The starting design was a nanobody against VraC, a protein from Staphylococcus.

Target sequence: MQYYLKDGEERRTVTFQESDVQKYCLLFNIEFNGHVPTLMCAKLWPEFEIYKSFVKETLILKETYIKEINKLVTNEEYSAILRKISEKIIKNIVKYRYSLEINKNNYKCIYIEQEFIEVKR

Starting nanobody: EVQLVESGGGLVQAGGSLRLSCAASGFLSIFDFLYWYRQAPGKQRVVVASIVFVTVKTYSNSVKGRFTISRDNAKNTVYLQMNSLKPEDTAVYYCARLTFSRSDFELHWGQGTQVTVSS

This is the structural model for those sequences.
Amino acid sequence: MQYYLKDGEERRTVTFQESDVQKYCLLFNIEFNGHVPTLMCAKLWPEFEIYKSFVKETLILKETYIKEINKLVTNEEYSAILRKISEKIIKNIVKYRYSLEINKNNYKCIYIEQEFIEVKR
Amino acid sequence: EVQLVESGGGLVQAGGSLRLSCAASGFLSIFDFLYWYRQAPGKQRVVVASIVFVTVKTYSNSVKGRFTISRDNAKNTVYLQMNSLKPEDTAVYYCARLTFSRSDFELHWGQGTQVTVSS
């Protein structure tokens, strides 16, 4: 069961298993050092219920911003928060902004923000 | 299951250019991890370029500045533009898609396309 918080916010507890991160690093010739490669966070988006119904062929990803504040450590539990920031409608075009935050307690780690465009008709 | 088919390989002189294409048989999600790998004779298969989130691109040091990965979502196609080719770029080039399951992940490969760069 997946929970939506009010107004387009969804929270999940996530962990990056060390064996998965080690396998990822081996496949891409990255030295494993106990930290999670930042781009591996892209695996989280399909697990959010908001994204399952949102992602479709008409949706165009226009911009991605990524900020690494603190390193993610394998086998540690994090809070992942997907939030709809805004939706703007201009004629038949809808612009969406979403953020994904990955935090441990009050300690920020990864911030990703994306702008999507959908042409309605 | 999405299948990947590479094309555009061939023989080219050093300093030349080639554009590789990777056609997918089905929908490529905007969250798919897509890669170009290459395997030179007697060597292991290694990543040369990646594209994540449609627009986030990375390159190996050996190809940075010379190769460009790109993606056309309308055509379900990934490209590798290869410029300033060198004999050491000679390899079979593979398109790959990374999939994640709850407990594992794996790369899915195309059949590859041969690139040969003569001196």

Nothing was measured at the bench; all structures and effects on binding are computational predictions. Residues are numbered sequentially along each chain, not by an antibody convention.

The nanobody lay across a largely hydrophobic surface of helices and strands. In CDR1, Phe31 rested against target Trp45, Tyr51 and Val55, while Phe53 of CDR2 spanned target Ala42 and Trp45 on a helix and Leu61, Thr64 and Gln114 on the strands. Binder Tyr35, Tyr37, Val47 and Leu98 surrounded target Phe28, and Phe105 of CDR3 lay along the helix carrying target Asp20, Lys23, Tyr24 and Leu27. Each variant was made from, and compared with, the best design so far, called the reference.

## Variant 1: positions 29 and 30

Aspartate in place of Ser29, with valine in place of Ile30, was predicted to improve binding. Whereas the serine had only grazed target Val55, the aspartate lay against target Tyr51 and formed a hydrogen bond with it. Binder residue 30 shifted from target Phe116 to Leu61. A carboxylate is a good partner for a tyrosine hydroxyl, although the contributions of the two mutations were not separated. Both were carried forward.

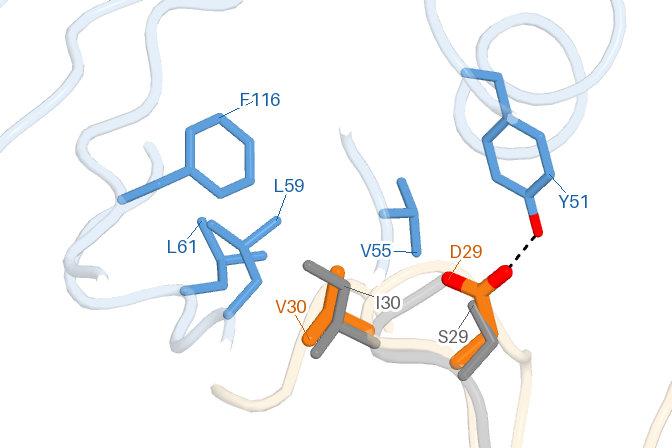
Aspartate in place of Ser29 and valine in place of Ile30 (old side chains gray, new ones orange), with target Tyr51, Val55, Leu61 and Phe116 in blue. Dashes in these pictures mark polar contacts in a single prediction; some don't hold up in repeat predictions, and the text doesn't count them.

## Variant 2: positions 53 and 107

Valine in place of Phe53 and tyrosine in place of Leu107 greatly impaired predicted binding. The valine still reached target Leu61 and Thr64, but not Ala42, Ile112 or Gln114, probably leaving space unfilled between helix and strands. The tyrosine found no lasting partner where leucine had brushed target Leu27 and Phe28. Binder Tyr37 also lost its hydrogen bond to the backbone of target Leu27.

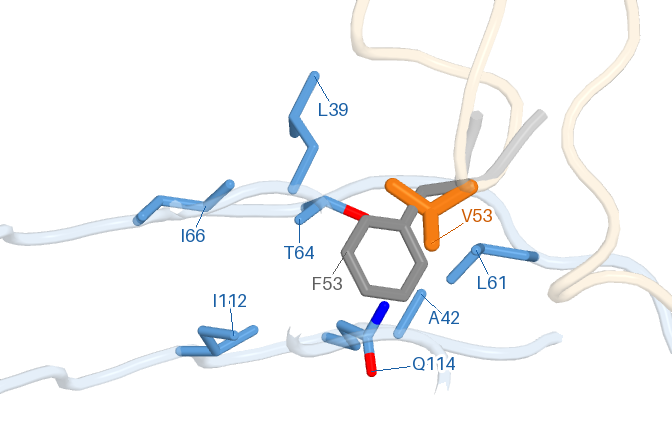
Valine in place of Phe53, among target Ala42, Leu61, Thr64, Ile112 and Gln114.

## Variant 3: positions 53 and 100

With isoleucine in place of Phe53 and methionine in place of Phe100, binding was predicted to be severely impaired. The isoleucine retained only target Ala42 and Thr64. The methionine kept target Lys43 and added Tyr24, but the salt bridge from binder Asp104 to target Lys23 disappeared. Both branched aliphatic replacements of Phe53 covered less of the site than the ring, suggesting that hydrophobicity alone was insufficient, though each came with a second mutation.

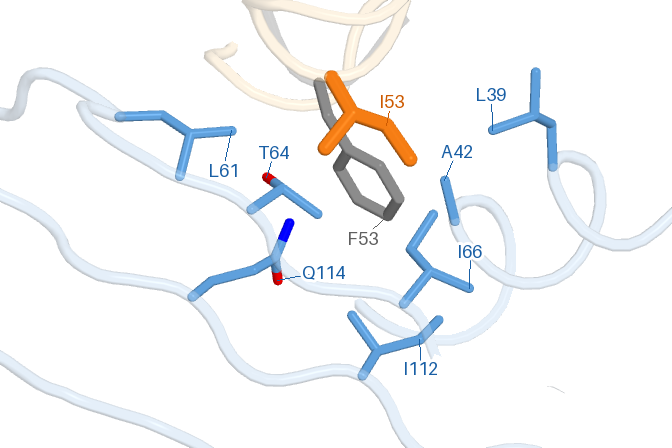
Isoleucine in place of Phe53, with target Ala42, Leu61, Thr64, Ile112 and Gln114.

## Variant 4: positions 98 and 105

A large impairment of binding was predicted for tryptophan in place of Leu98 combined with serine in place of Phe105. The phenylalanine had covered target Asp20, Lys23, Tyr24 and Met40, with a hydrogen bond from its backbone to that lysine; serine scarcely reached the lysine. The tryptophan met target Lys23, Tyr24 and Leu27 but gave up Phe28. Its added bulk apparently could not stand in for the lost ring, and may have carried its own cost.

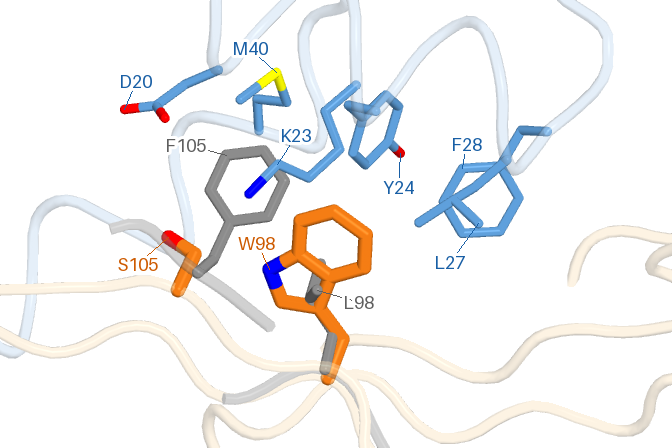
Tryptophan in place of Leu98 and serine in place of Phe105, beside target Asp20, Lys23, Tyr24, Leu27 and Phe28.

## Variant 5: positions 54 and 58

Tryptophan in place of Val54, together with phenylalanine in place of Thr58, impaired modelled binding. Binder residue 54 moved from target Leu61 to Ile60, and the phenylalanine firmed up a marginal contact with target Leu39. Some contacts were gained elsewhere, but framework residues Tyr37 and Val47 no longer lay against target Phe28. The bulkier CDR2 may have altered how the nanobody was seated.

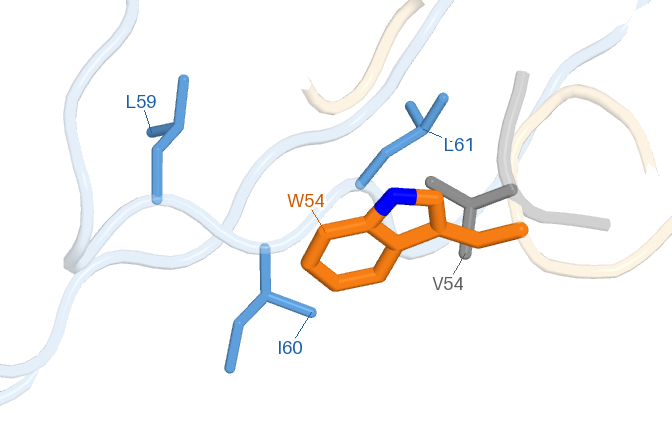
Tryptophan in place of Val54, next to target Leu59, Ile60 and Leu61.

## Variant 6: position 31

On its own, methionine in place of Phe31 was predicted to impair binding. It preserved contact with target Trp45 and Tyr51 but lost Val55 and Phe116, while binder Phe53 exchanged target Leu61 and Gln114 for Trp45. A flat, rigid ring probably suited this aromatic patch better than a flexible chain.

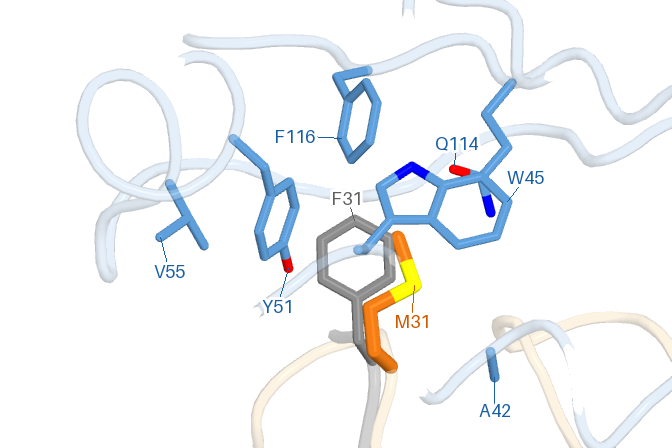
Methionine in place of Phe31, among target Trp45, Tyr51, Val55 and Phe116.

## Variant 7: positions 27 and 100

Predicted binding was sharply impaired by aspartate in place of Phe27 and tryptophan in place of Phe100. Binder Phe27 had rested on target Val55, Lys56 and Glu57, whereas the aspartate made no persistent contact. The tryptophan kept target Lys43 and extended to Tyr24 and Met40. Trading a ring for a negative charge near a glutamate was a plausible cause, but the tryptophan could not be excluded.

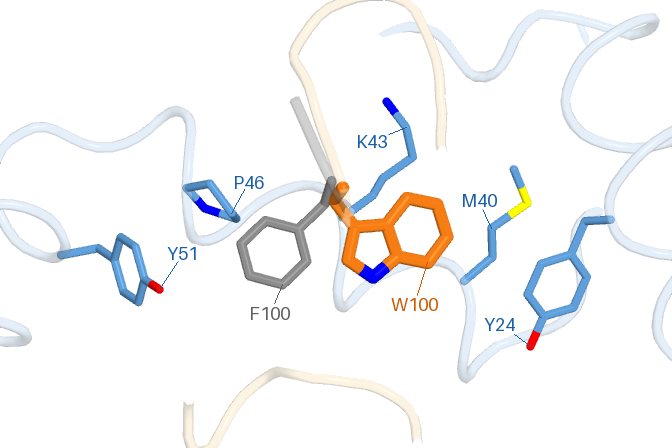
Tryptophan in place of Phe100, with target Tyr24, Met40 and Lys43.

## Variant 8: position 35

Asparagine in place of Tyr35 was predicted to improve binding greatly. Both side chains touched target Phe28, but the packing around them changed. Binder Phe33 and Ser50 now reached that ring as Tyr37 left it, and binder Phe100 gained target Ala42. The smaller residue may have relieved crowding and let the target ring settle against the nanobody. This variant became the reference.

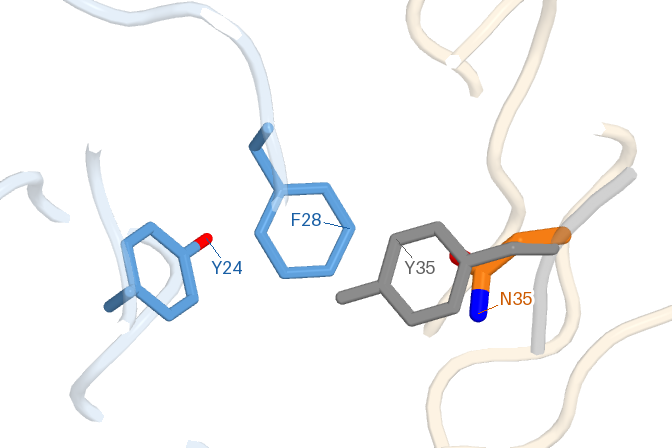
Asparagine in place of Tyr35, beside target Tyr24 and Phe28.

## Variant 9: position 101

Phenylalanine in place of Ser101 left predicted binding essentially unchanged. The serine had touched target Pro46 and Tyr51, while the larger ring held no stable contact. Those serine contacts therefore seemed to contribute little, and the reference was retained.

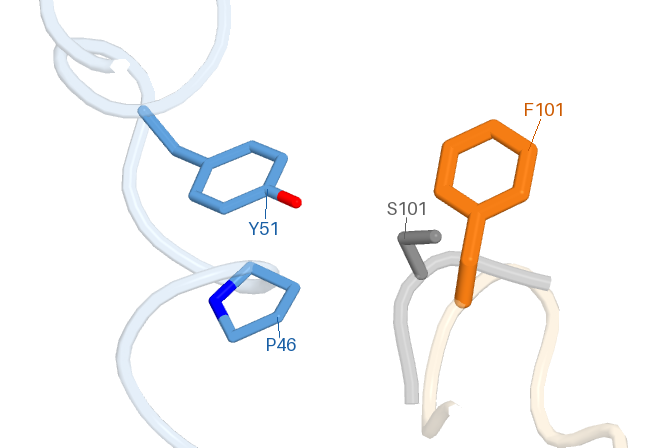
Phenylalanine in place of Ser101, with target Pro46 and Tyr51.

## Variant 10: positions 29 and 55

Methionine in place of Asp29 and tyrosine in place of Thr55 were together predicted to impair binding. The methionine touched target Val55 but gave up the hydrogen bond to target Tyr51. The tyrosine lay against target Lys62, which threonine had only skimmed, and hydrogen-bonded to the backbone of target Leu61. These gains may have been outweighed by removal of the aspartate and by binder Val56 parting from target Thr64.

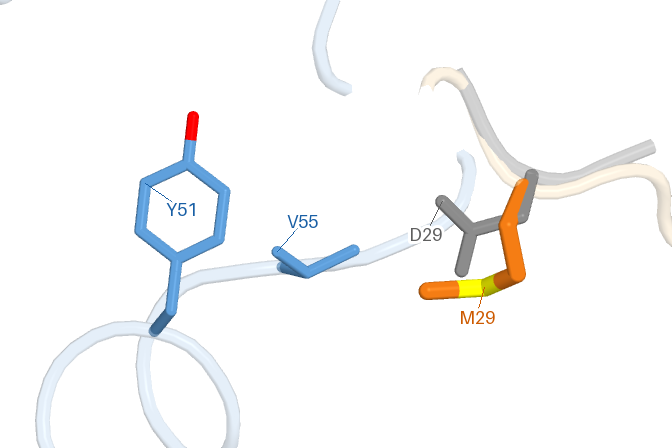
Methionine in place of Asp29, near target Tyr51 and Val55.

## Variant 11: position 52

Modelled binding was impaired by tryptophan in place of Val52. The valine had touched only target Leu39; the indole added target Tyr24 and Phe28, while binder Ser50 lost its contact with the latter. The broader contacts did not explain the result, although renewed crowding around target Phe28 was one possibility.

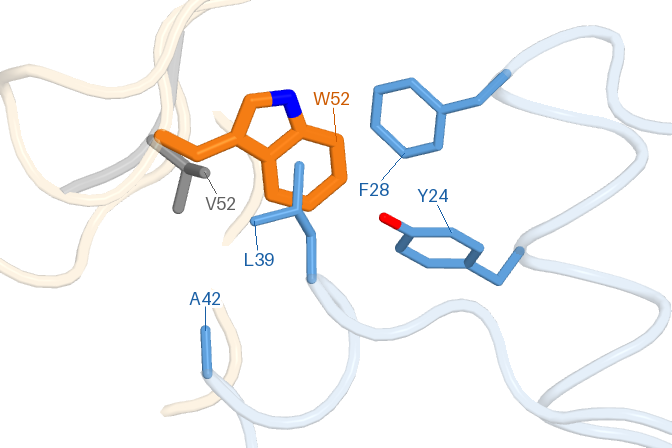
Tryptophan in place of Val52, with target Tyr24, Phe28 and Leu39.

## Variant 12: position 33

Tyrosine in place of Phe33 had no appreciable effect on predicted binding. The ring kept target Tyr24, Phe28, Leu39 and Ala42, and the tyrosine added hydrogen bonds to the target backbone at Leu39 and Met40. Burying a hydroxyl costs its interactions with water, so the new bonds may only have repaid that cost. The mutation was not adopted.

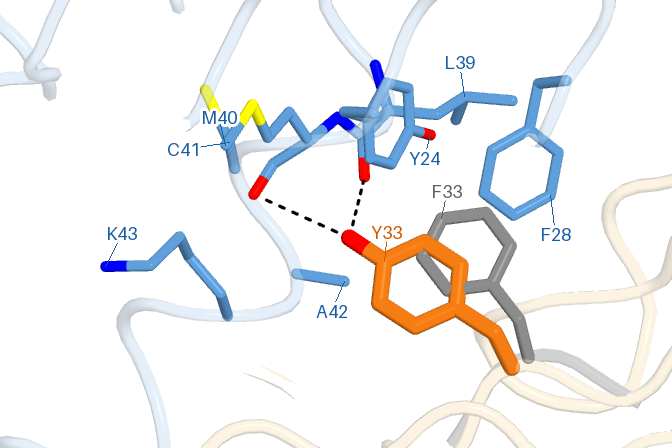
Tyrosine in place of Phe33, among target Tyr24, Phe28, Leu39, Met40 and Ala42.

## Variant 13: positions 33 and 107

With methionine in place of Phe33 and isoleucine in place of Leu107, binding was predicted to stay about the same. The methionine held target Tyr24 and Phe28 but not Leu39 or Ala42, and isoleucine touched target Leu27 as leucine had. Binder position 33 thus appeared to tolerate a nonaromatic hydrophobic residue, at least in this pairing. The reference stood.

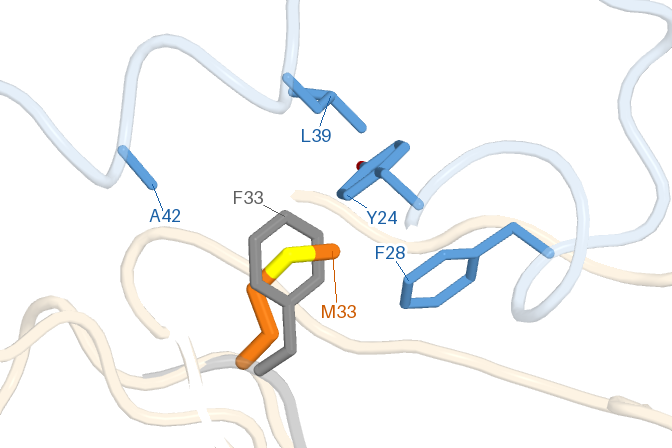
Methionine in place of Phe33, with target Tyr24, Phe28, Leu39 and Ala42.

## Variant 14: positions 31 and 105

Tryptophan in place of both Phe31 and Phe105 was neutral for predicted binding. Binder Trp31 kept target Trp45, Tyr51 and Val55 and added Phe116. Binder Trp105 lost target Met40 but preserved the other contacts, including its backbone hydrogen bond to target Lys23. Both sites seemed to accept a larger ring without net benefit, and the reference was unchanged.

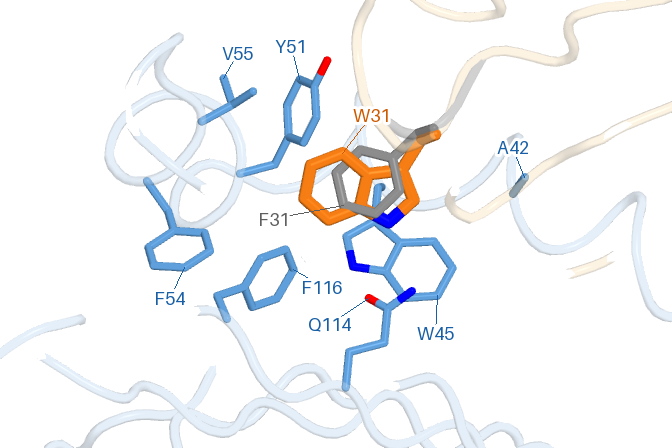
Tryptophan in place of Phe31, among target Trp45, Tyr51, Val55 and Phe116.

## Variant 15: positions 31 and 33

Little change in binding was predicted for tyrosine in place of both Phe31 and Phe33. Binder Tyr31 left target Val55 and formed hydrogen bonds with target Trp45 and Gln114, while binder Tyr33 again bonded to the target backbone at Leu39 and Met40. Binder Phe105 lost its backbone bond to target Lys23. Extra polar contacts again brought no evident advantage, and neither mutation was kept.

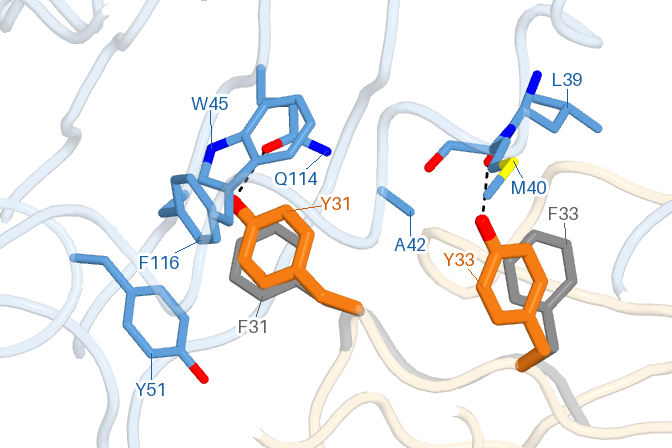
Tyrosine in place of Phe31 and Phe33, with target Leu39, Met40, Trp45, Tyr51 and Gln114.

## Variant 16: positions 29 and 105

Isoleucine in place of Asp29, paired with tyrosine in place of Phe105, impaired predicted binding. The isoleucine made only glancing contact with target Tyr51, and its side chain could not form a hydrogen bond. The tyrosine covered the same residues as phenylalanine but lacked the backbone bond to target Lys23. Either loss could have mattered, though the result agreed with variant 10 in suggesting a preference for aspartate over a nonpolar residue at binder position 29.

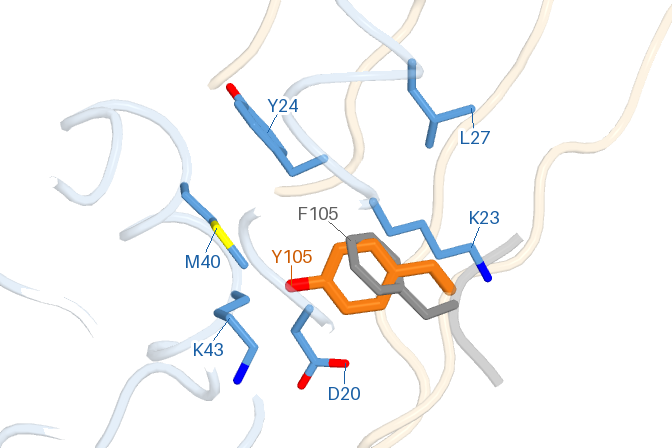
Tyrosine in place of Phe105, alongside target Asp20, Lys23, Tyr24 and Met40.

## Variant 17: positions 35 and 54

Tryptophan in place of Asn35 and methionine in place of Val54 were predicted to impair binding. Each reached further, the tryptophan adding target Leu27 to Phe28 and the methionine adding target Ile60 to Leu61. However, binder Tyr37 lost its hydrogen bond to the target backbone, and binder Leu98 and Phe100 lost target Phe28 and Ala42, respectively. This was consistent with bulk at binder position 35 displacing its neighbours, although the methionine's share was unknown.

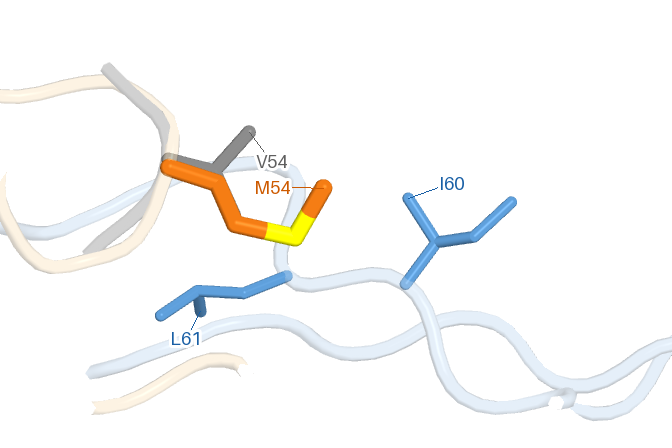
Methionine in place of Val54, next to target Ile60 and Leu61.

## Variant 18: positions 30 and 31

Binding was predicted to improve with tryptophan in place of both Val30 and Phe31. Where valine had touched only target Leu61, the first indole also engaged target Trp45, Tyr51 and Phe116. Binder Trp31 kept target Trp45 and Tyr51 and exchanged Val55 for Ala42 and Pro46. The adjacent rings probably filled this aromatic patch more completely. Since Trp31 had appeared in the neutral variant 14, the gain may have depended on Trp30 or on the pair. Both entered the reference.

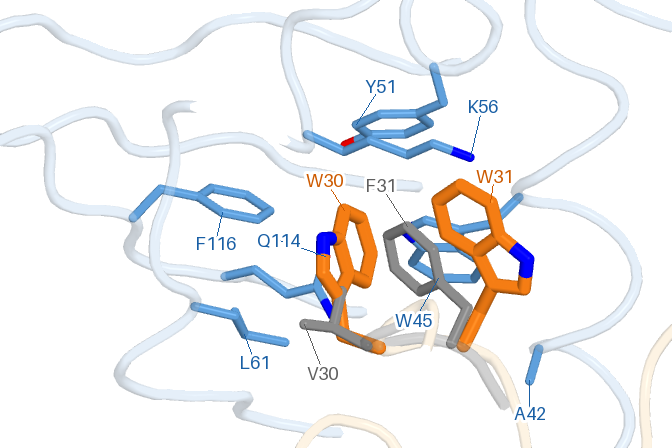
Tryptophan in place of Val30 and Phe31, among target Ala42, Trp45, Tyr51, Leu61 and Phe116.

## Variant 19: positions 30 and 35

Valine in place of Trp30, with tyrosine in place of Asn35, was predicted to impair binding severely. The valine retained only target Leu61, giving up the aromatic cluster. The tyrosine still touched target Phe28, but binder Phe33 lost that ring and binder Phe100 lost target Ala42, reversing gains seen in variant 8. Both reversions plausibly contributed, and neither was kept.

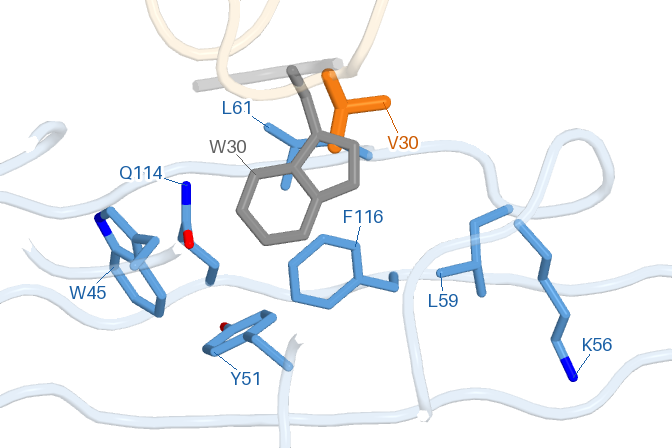
Valine in place of Trp30, with target Trp45, Tyr51, Leu61 and Phe116.

## The best design and the target's preferences

Variant 18 was the best overall, with greatly improved predicted binding relative to the start. It carried aspartate in place of Ser29, tryptophan in place of both Ile30 and Phe31, and asparagine in place of Tyr35, all in CDR1.

Final nanobody: EVQLVESGGGLVQAGGSLRLSCAASGFLDWWDFLNWYRQAPGKQRVVVASIVFVTVKTYSNSVKGRFTISRDNAKNTVYLQMNSLKPEDTAVYYCARLTFSRSDFELHWGQGTQVTVSS

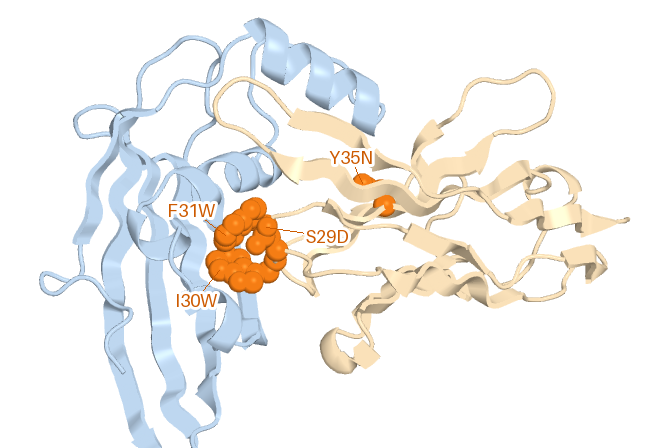
The final complex, with the target pale blue, the nanobody pale orange and the side chains that differ from the start as orange spheres.

The predictions favored an interface carried by aromatic side chains. These were tryptophans at binder positions 30 and 31 against target Trp45 and Tyr51, phenylalanine at binder position 53 between helix and strands, and a ring at binder position 105 along target Lys23 and Tyr24. They also favored keeping binder Phe27 and Asp29, the latter hydrogen-bonded to target Tyr51 in earlier references and salt-bridged to target Lys56 in the final model. Apart from the preference for a ring at position 31, these inferences rested on paired mutations.

Near target Phe28 and Leu39, the predictions favored compact residues, namely asparagine at binder position 35 and valine at 52, while position 33 accepted phenylalanine, tyrosine or methionine. Added hydroxyl hydrogen bonds at binder positions 31 and 33 offered no clear gain. The changes to avoid, by these predictions, were large rings at binder positions 35 and 52, nonpolar residues at 29, added bulk at 54, and removal of the rings at 27, 31, 53 or 105.